# An antibody Fv against the ELFN1 fibronectin type-III domain

The starting design was an antibody Fv that sat across strands and neighbouring loops of the fibronectin type-III domain of human ELFN1. All structures and binding outcomes here were computed, not measured.

Target: QAEARPLIKVKQLTQNSATITVQLPSPFHRMYTLEHFNNSKASTVSRLTKAQEEIRLTNLFTLTNYTYCVVSTSAGLRHNHTCLTICL

Starting design: VH: QITLKESGPTLVKPTQTLTLTCTVSGFSLTDYFMNWIRQPPGKALEWLGVIFRSGKKKYNAAFMSRLTITKDNSKNQVVLTMNNMDPVDTATYYCARRGRSNQLLALDYWGQGTLVTVSS VL: DIQMTQSPSSLSASVGDRVTITCKASQDILYLLAWYQQKPGKAPKLLIYDASNRATGVPDRFSGSGYGTDFTFTISSLQPEDIATYFCQQYHRNPLTFGQGTKLEIK

Predicted structure:
Amino acid sequence: QAEARPLIKVKQLTQNSATITVQLPSPFHRMYTLEHFNNSKASTVSRLTKAQEEIRLTNLFTLTNYTYCVVSTSAGLRHNHTCLTICL
Amino acid sequence: QITLKESGPTLVKPTQTLTLTCTVSGFSLTDYFMNWIRQPPGKALEWLGVIFRSGKKKYNAAFMSRLTITKDNSKNQVVLTMNNMDPVDTATYYCARRGRSNQLLALDYWGQGTLVTVSS
Amino acid sequence: DIQMTQSPSSLSASVGDRVTITCKASQDILYLLAWYQQKPGKAPKLLIYDASNRATGVPDRFSGSGYGTDFTFTISSLQPEDIATYFCQQYHRNPLTFGQGTKLEIK
Repeated sequence: QAEARPLIKVKQLTQNSATITVQLPSPFHRMYTLEHFNNSKASTVSRLTKAQEEIRLTNLFTLTNYTYCVVSTSAGLRHNHTCLTICL
Repeated sequence: QITLKESGPTLVKPTQTLTLTCTVSGFSLTDYFMNWIRQPPGKALEWLGVIFRSGKKKYNAAFMSRLTITKDNSKNQVVLTMNNMDPVDTATYYCARRGRSNQLLALDYWGQGTLVTVSS
Repeated sequence: DIQMTQSPSSLSASVGDRVTITCKASQDILYLLAWYQQKPGKAPKLLIYDASNRATGVPDRFSGSGYGTDFTFTISSLQPEDIATYFCQQYHRNPLTFGQGTKLEIK
């Protein structure tokens, strides 16, 4: 069976922010980042260096989808593992 | 148990205003986005608009000049008002809920629908 | 607006057959696609969300896959109670838009 996938969960949503938790499989086999995706373009939100991390996402607009994915890069190739989409 | 039920007139004359009420139970309107969708006979579903948990709204541009969605959280009611009805607006009208993240962004619960016929 | 093109428009299959329906989006919608089942005279029922996840209580024979613009819905072993119209819906951008549906019949 494939190894466990990263997990992303919503801890709290407000009118303009989100707190999410990210759990990475252990032991770490890869370097992970949390990325924000907009029309297939991604920008890095944070490097993920702990098995469990809590991340606050601020200055979010209502009525707008925000998609975040856990991504790893190996040999120049990006791998999207798990994604979360929120709409405030 | 989660339920949504549409109520209102089933026959409307051209130019008249349609008002439909969606009454919900088993969840709070302060926690979910409520959508109105219609299905003309034999045709694809059309999204009309959404009222967000905050009371803010977003409408399909094709209908926004004659469409109003409101809600009353304490009465568990969401109301669709559509002005200037025309025979092409004949359809089954549904309300459906949508959440804010993950598995809740799809329309996970729908009302049974109500057929509205527009004819003289 | 994001147009959802679904194929085939109708399909006949035998009990036990594997059934595949496709849905193509006119723009990139990431994984933000749902599949619904609609039986005559009834409201749609959510089967698959986020392209590949089964909704609660949905049997294992229903599955979905895809990312970006090309999506597939599969029934691994058709059952008599699966006679319905199936359609996809994107929720990446407003307005929410739906495929025209695939009517599934038993031979």

Numbering is sequential along each chain. Binder residues carry a VH or VL label, and unlabelled residues belong to the target.

VL Y31 lay against strand residues T67 and C83 and hydrogen bonded to T85 and the backbone of L84 and T85. Around it, VL L30 covered T67, while VL L32 and VH L105 met T85. In the target's loops, VL D28 hydrogen bonded to S40, VL H92 to N39, VL R93 to N38 and N39, and the backbone of VL Y91 and VL H92 to N65. VH F33 rested on C87 and VH F52 on L63.

## CDR-L1 and CDR-L3

With VL Y31W and VL Y91D, predicted engagement with the target faded sharply relative to the start, the first incumbent. The mutant could not be placed reliably, so no new contacts explained the result. Losing the tyrosine hydroxyl at VL 31 and adding a charge at VL 91 were both plausible causes.

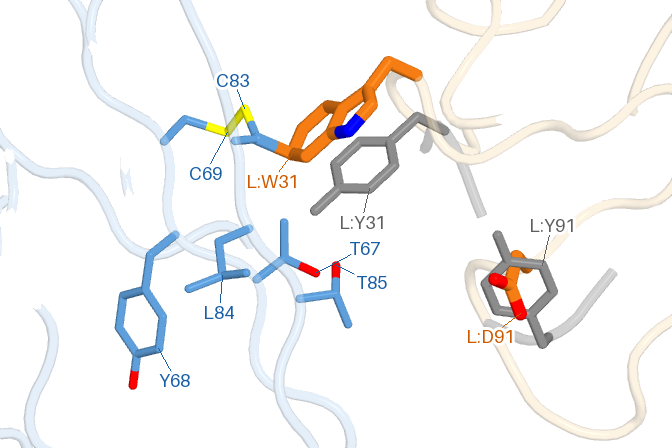
VL Y31W and VL Y91D near T67, C83, L84 and T85, with old side chains gray, new ones orange and target residues blue. Throughout, dashed lines are the polar contacts of just the one model drawn; only those that persist from model to model count as bonds in the text.

Carrying VL Y31L and VL R93L, the Fv was expected to be a far weaker binder than the incumbent. Again no dependable pose emerged. Leucine side chains cannot hydrogen bond, so the original polar links to T85, N38 and N39 were presumably forfeited.

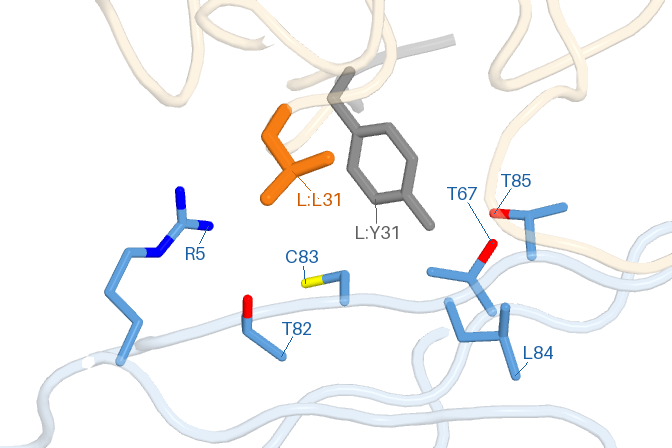
VL Y31L with target T67, C83, L84 and T85.

## CDR-H2 and the light-chain loops

For the mutant with VH K56D and VL D28H, predicted affinity rose, and it became the incumbent. VH K56 had only grazed T62, whereas the aspartate settled against L63. VL H28 traded the hydrogen bond to S40 for packing against N39 and S40, and VL L30 also reached N39. A closer fit at either loop could have supplied the gain.

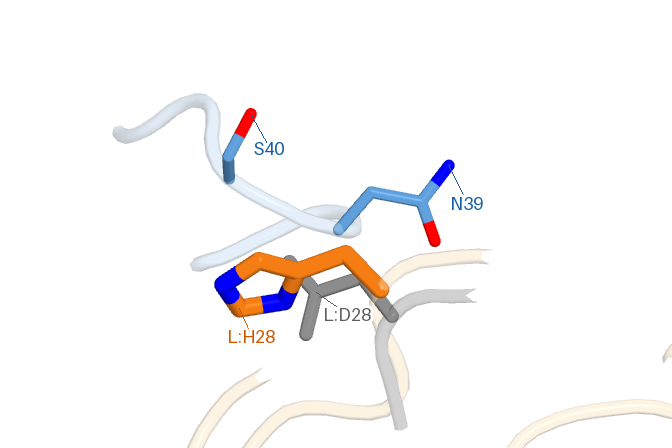
VL D28H with target N39 and S40.

VH F52L with VH L105I was predicted to impair binding. VH L52 still met L63, but VH D56 lost its contact there, and VH I105 only brushed N65 and T85. Isoleucine branches closer to the backbone than leucine, which may have spoiled the fit against T85.

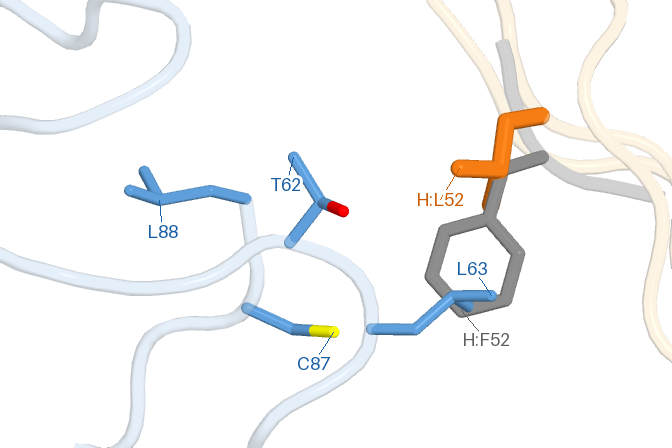
VH F52L with target T62, L63, C87 and L88.

With VH F52I, VH Q103M and VH L105T, modelled engagement faded. VH I52 touched T62 and L63, but VH D56 again left L63. VH M103 lost the glutamine's contact with L84, and the shorter VH T105 hardly reached T85. Thinner coverage of that strand was a reasonable explanation, though no replacement was isolated.

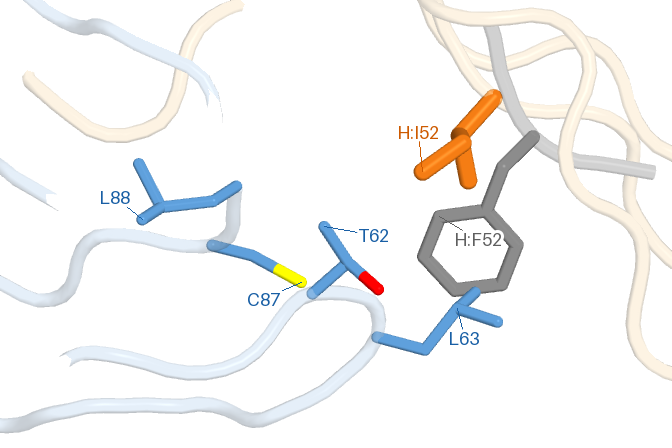
VH F52I with target T62, L63, C87 and L88.

Carrying VH F52L, VL Y31D and VL Y91W, the Fv was predicted to be a much weaker binder than the incumbent. Its placement was too uncertain to read contacts from. A short, charged aspartate seemed a poor substitute for the ring that had covered T67 and C83, but the other replacements may also have contributed.

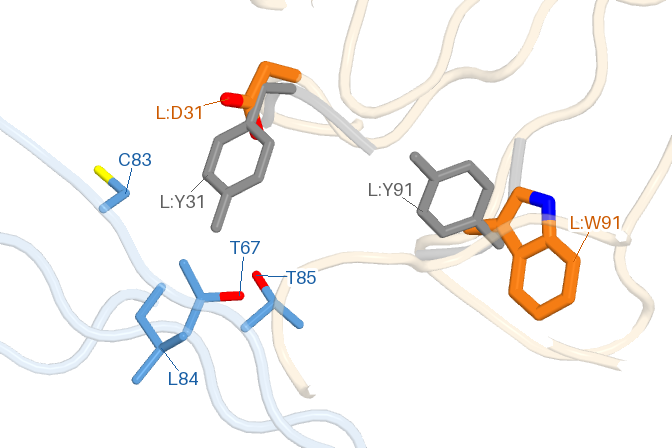
VL Y31D and VL Y91W, laid onto the earlier design's pose, with target T67, C83, L84 and T85.

For the mutant with VH F52G, VH N102S and VL H92Y, predicted affinity rose, and all three were carried forward. VL Y92 kept the backbone bond to N65, lay against N39, and hydrogen bonded to N38 and the N39 backbone. VH 102 stayed peripheral, skimming V10 instead of L13, T85 and I86.

VH G52 nearly let go of L63, but VH F33 picked it up, while VH D56 gained a hydrogen bond to T62 and VH R98 to N65. Removing the bulky ring may have let its neighbours settle closer.

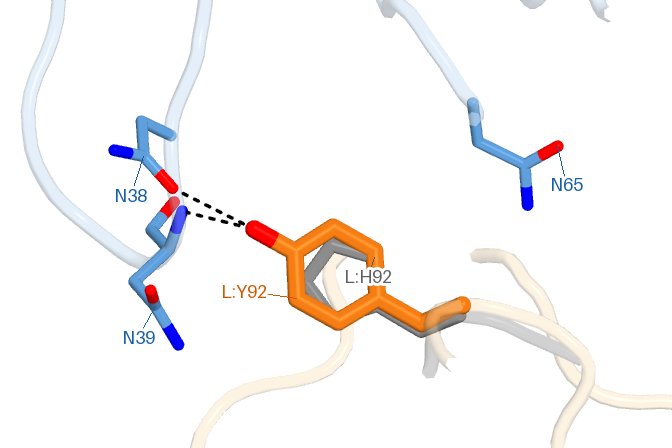
VL H92Y with target N38, N39 and N65.

## CDR-H3, CDR-H1 and the light-chain contacts

VH S101V with VL Y92H was predicted to improve binding, and this mutant became the incumbent. VH S101 had made no lasting contact, whereas valine found a hydrophobic partner in V10. VH R100 now leaned on L13, and backbone-to-backbone hydrogen bonds joined VH R100 to C87 and VH S102 to T85. Valine favors an extended backbone, which may have helped this pairing.

The restored VL H92 returned to its bonds with N39 and N65, giving up N38, and VL R93 lost its bond to N39. The new contacts pointed to CDR-H3, although the two replacements were not tested separately.

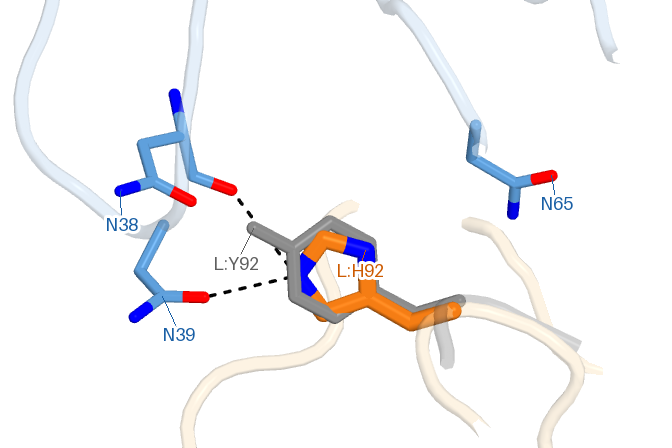
VL Y92H with target N38, N39 and N65.

With VL L30T and VL Y31R, predicted engagement dropped steeply. VL L30 had spanned F37, N39 and T67, but threonine held none of them. VL R31 merely skimmed C83, without the tyrosine's contact with T67 or its bonds to T85. This patch appeared to need close packing that these more polar side chains did not supply.

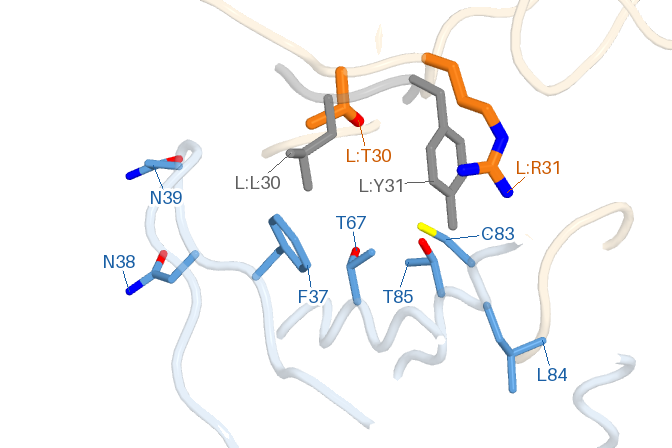
VL Y31R and VL L30T with target F37, N39, T67, C83 and T85.

Carrying VH F33E, VL Y31F and VL R93H, the Fv was expected to be a weaker binder than the incumbent. VL F31 preserved the ring contacts with T67 and C83 but, lacking a hydroxyl, lost the bonds to T85. VH E33 kept L63 while losing C87 and L88, and VL H93 no longer bonded to N38. Any of these losses could have mattered.

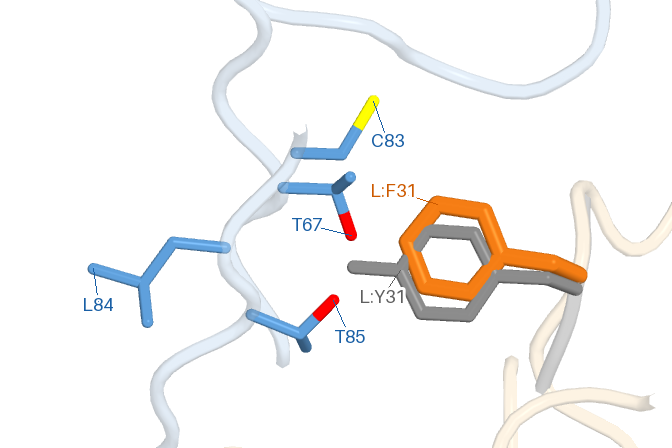
VL Y31F with target T67, C83, L84 and T85.

For the mutant with VH F33Y and VH V101T, predicted affinity fell. VH Y33 stayed on C87 and L88 and added a hydrogen bond to the C87 backbone, but left L63. VH T101 lost V10 despite being nearly valine's shape. The extra hydrogen bond apparently did not repay the lost hydrophobic contacts.

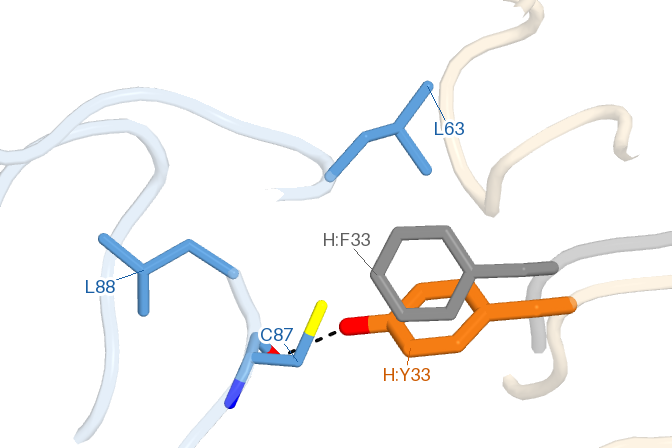
VH F33Y with target L63, C87 and L88.

VH R100K with VL H28V made no real difference to predicted binding, so the incumbent stayed. VH K100 only glanced off L13 and lost the backbone bond to C87. VL V28 kept N39 but not S40, while VL R93 regained its bond to N39. That gain may have offset the losses, but the contacts did not clearly explain the tie.

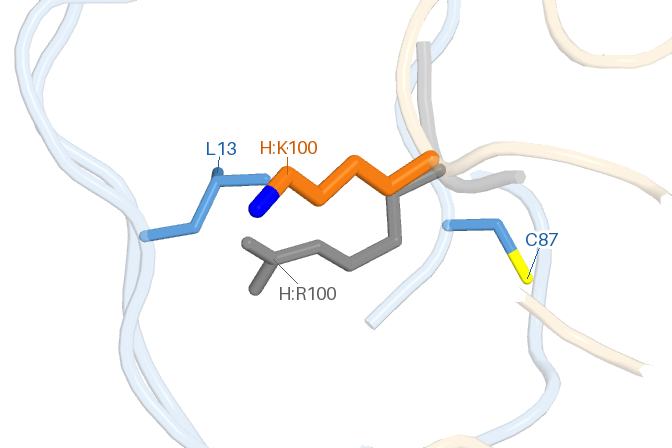
VH R100K with target L13 and C87.

With VH R100V, VL Y31F and VL H92M, modelled engagement weakened. VH V100 retained the arginine's contacts with L13 and C87, which suggested that the cost lay in VL. There, VL F31 again lost the bonds to T85, and VL M92 touched N39 without hydrogen bonding to it. VL R93 switched from N38 to N39, and the VL H28 backbone also bonded to N39, seemingly without making up the difference.

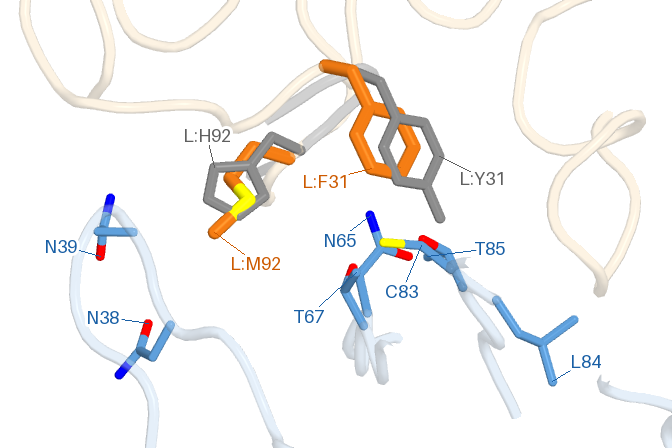
VL Y31F and VL H92M with target N38, N39, N65, T67, C83 and T85.

Carrying VH F33W, VH R100H and VL R93W, the Fv was predicted to be a far weaker binder than the incumbent. Both new VH residues kept their predecessors' partners, while VL W93 lay against N38 instead of hydrogen bonding to it. The bonds from VH S102 to T85 and from VL H92 to N39 also disappeared. The bulky rings may have shifted the fit, though the contacts only partly explained so large a drop.

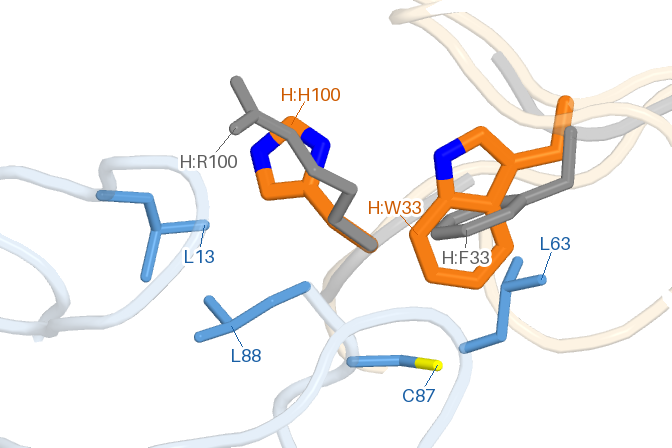
VH F33W and VH R100H with target L13, L63, C87 and L88.

## The strand surface around T67 and T85

For the mutant with VL L30I, VL Y31D and VL Y91W, predicted affinity fell a long way. VL I30 kept F37 and T67 but lost N39, and VL W91 preserved the backbone bond to N65. VL D31 retained only a faint contact with C83. VH R98 also lost N65, and VH R100 lost L13 and C87, suggesting that a disturbance in VL had spread across the interface.

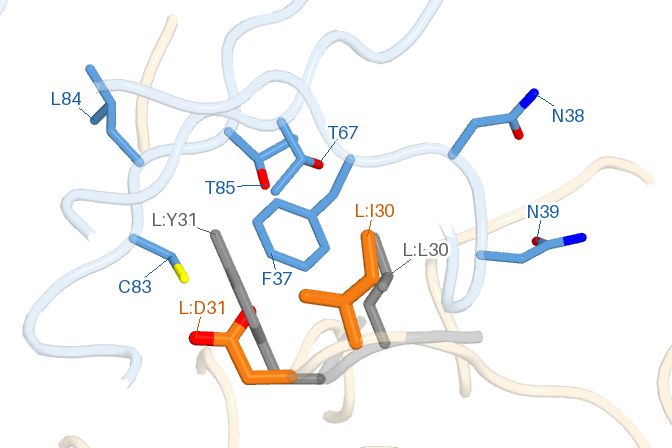
VL L30I and VL Y31D with target F37, N39, T67, C83 and T85.

VH L105V with VL Y31Q was expected to impair binding severely. Both original residues had engaged T85. The shorter VH V105 scarcely reached it, and VL Q31 made only passing contact with T67, C83 and T85. Glutamine can hydrogen bond, but it may have lacked the reach and rigidity that the ring gave the tyrosine hydroxyl.

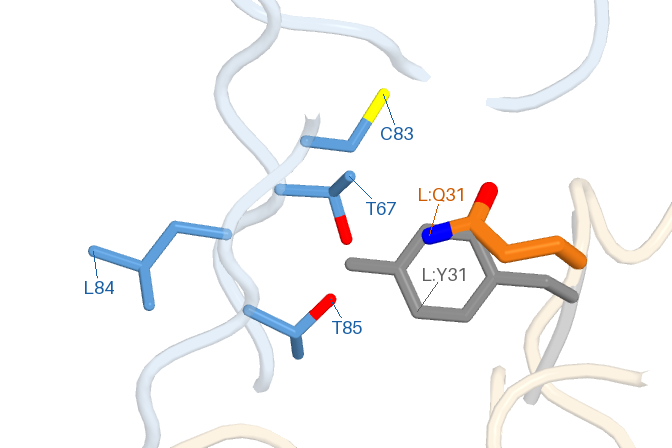
VL Y31Q with target T67, C83, L84 and T85.

## The whole interface

The best design carried VH F52G, VH K56D, VH S101V, VH N102S and VL D28H, with VL H92 back as it began. It was predicted to bind far better than the start, and its interface was modelled with confidence.

Final design: VH: QITLKESGPTLVKPTQTLTLTCTVSGFSLTDYFMNWIRQPPGKALEWLGVIGRSGDKKYNAAFMSRLTITKDNSKNQVVLTMNNMDPVDTATYYCARRGRVSQLLALDYWGQGTLVTVSS VL: DIQMTQSPSSLSASVGDRVTITCKASQHILYLLAWYQQKPGKAPKLLIYDASNRATGVPDRFSGSGYGTDFTFTISSLQPEDIATYFCQQYHRNPLTFGQGTKLEIK

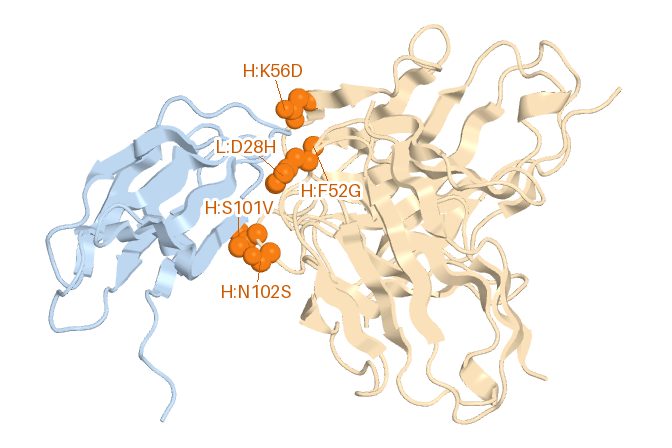
The final complex, with the target pale blue, the binder pale orange and side chains that differ from the start as orange spheres.

On the strands, the predictions favored tyrosine at VL 31, with its ring over T67 and C83 and its hydroxyl at T85, supported by leucines at VL 30, VL 32 and VH 105. Every mutant that replaced VL Y31 fared worse, those with phenylalanine less severely, although it was never replaced alone. The predictions also favored hydrophobic valine at VH 101 against V10 and a CDR-H3 backbone paired with T85 and C87. The side chain at VH 100 looked more flexible in identity.

In the loops, the preferred combination put phenylalanine at VH 33 against L63, C87 and L88, alongside glycine at VH 52 and aspartate at VH 56. The asparagines were best served by hydrogen bonds: N38 from VL R93, N39 from VL H92, and N65 from VH R98 and the CDR-L3 backbone. VL H28 covered N39 and S40, though a mutant with valine there held level.

Since every mutant combined replacements, the warnings are inferences. The predictions argued against losing the phenol ring at VL 31, β-branched residues at VH 105, more polar side chains at VH 33 or VH 101, and giving up the arginine at VL 93.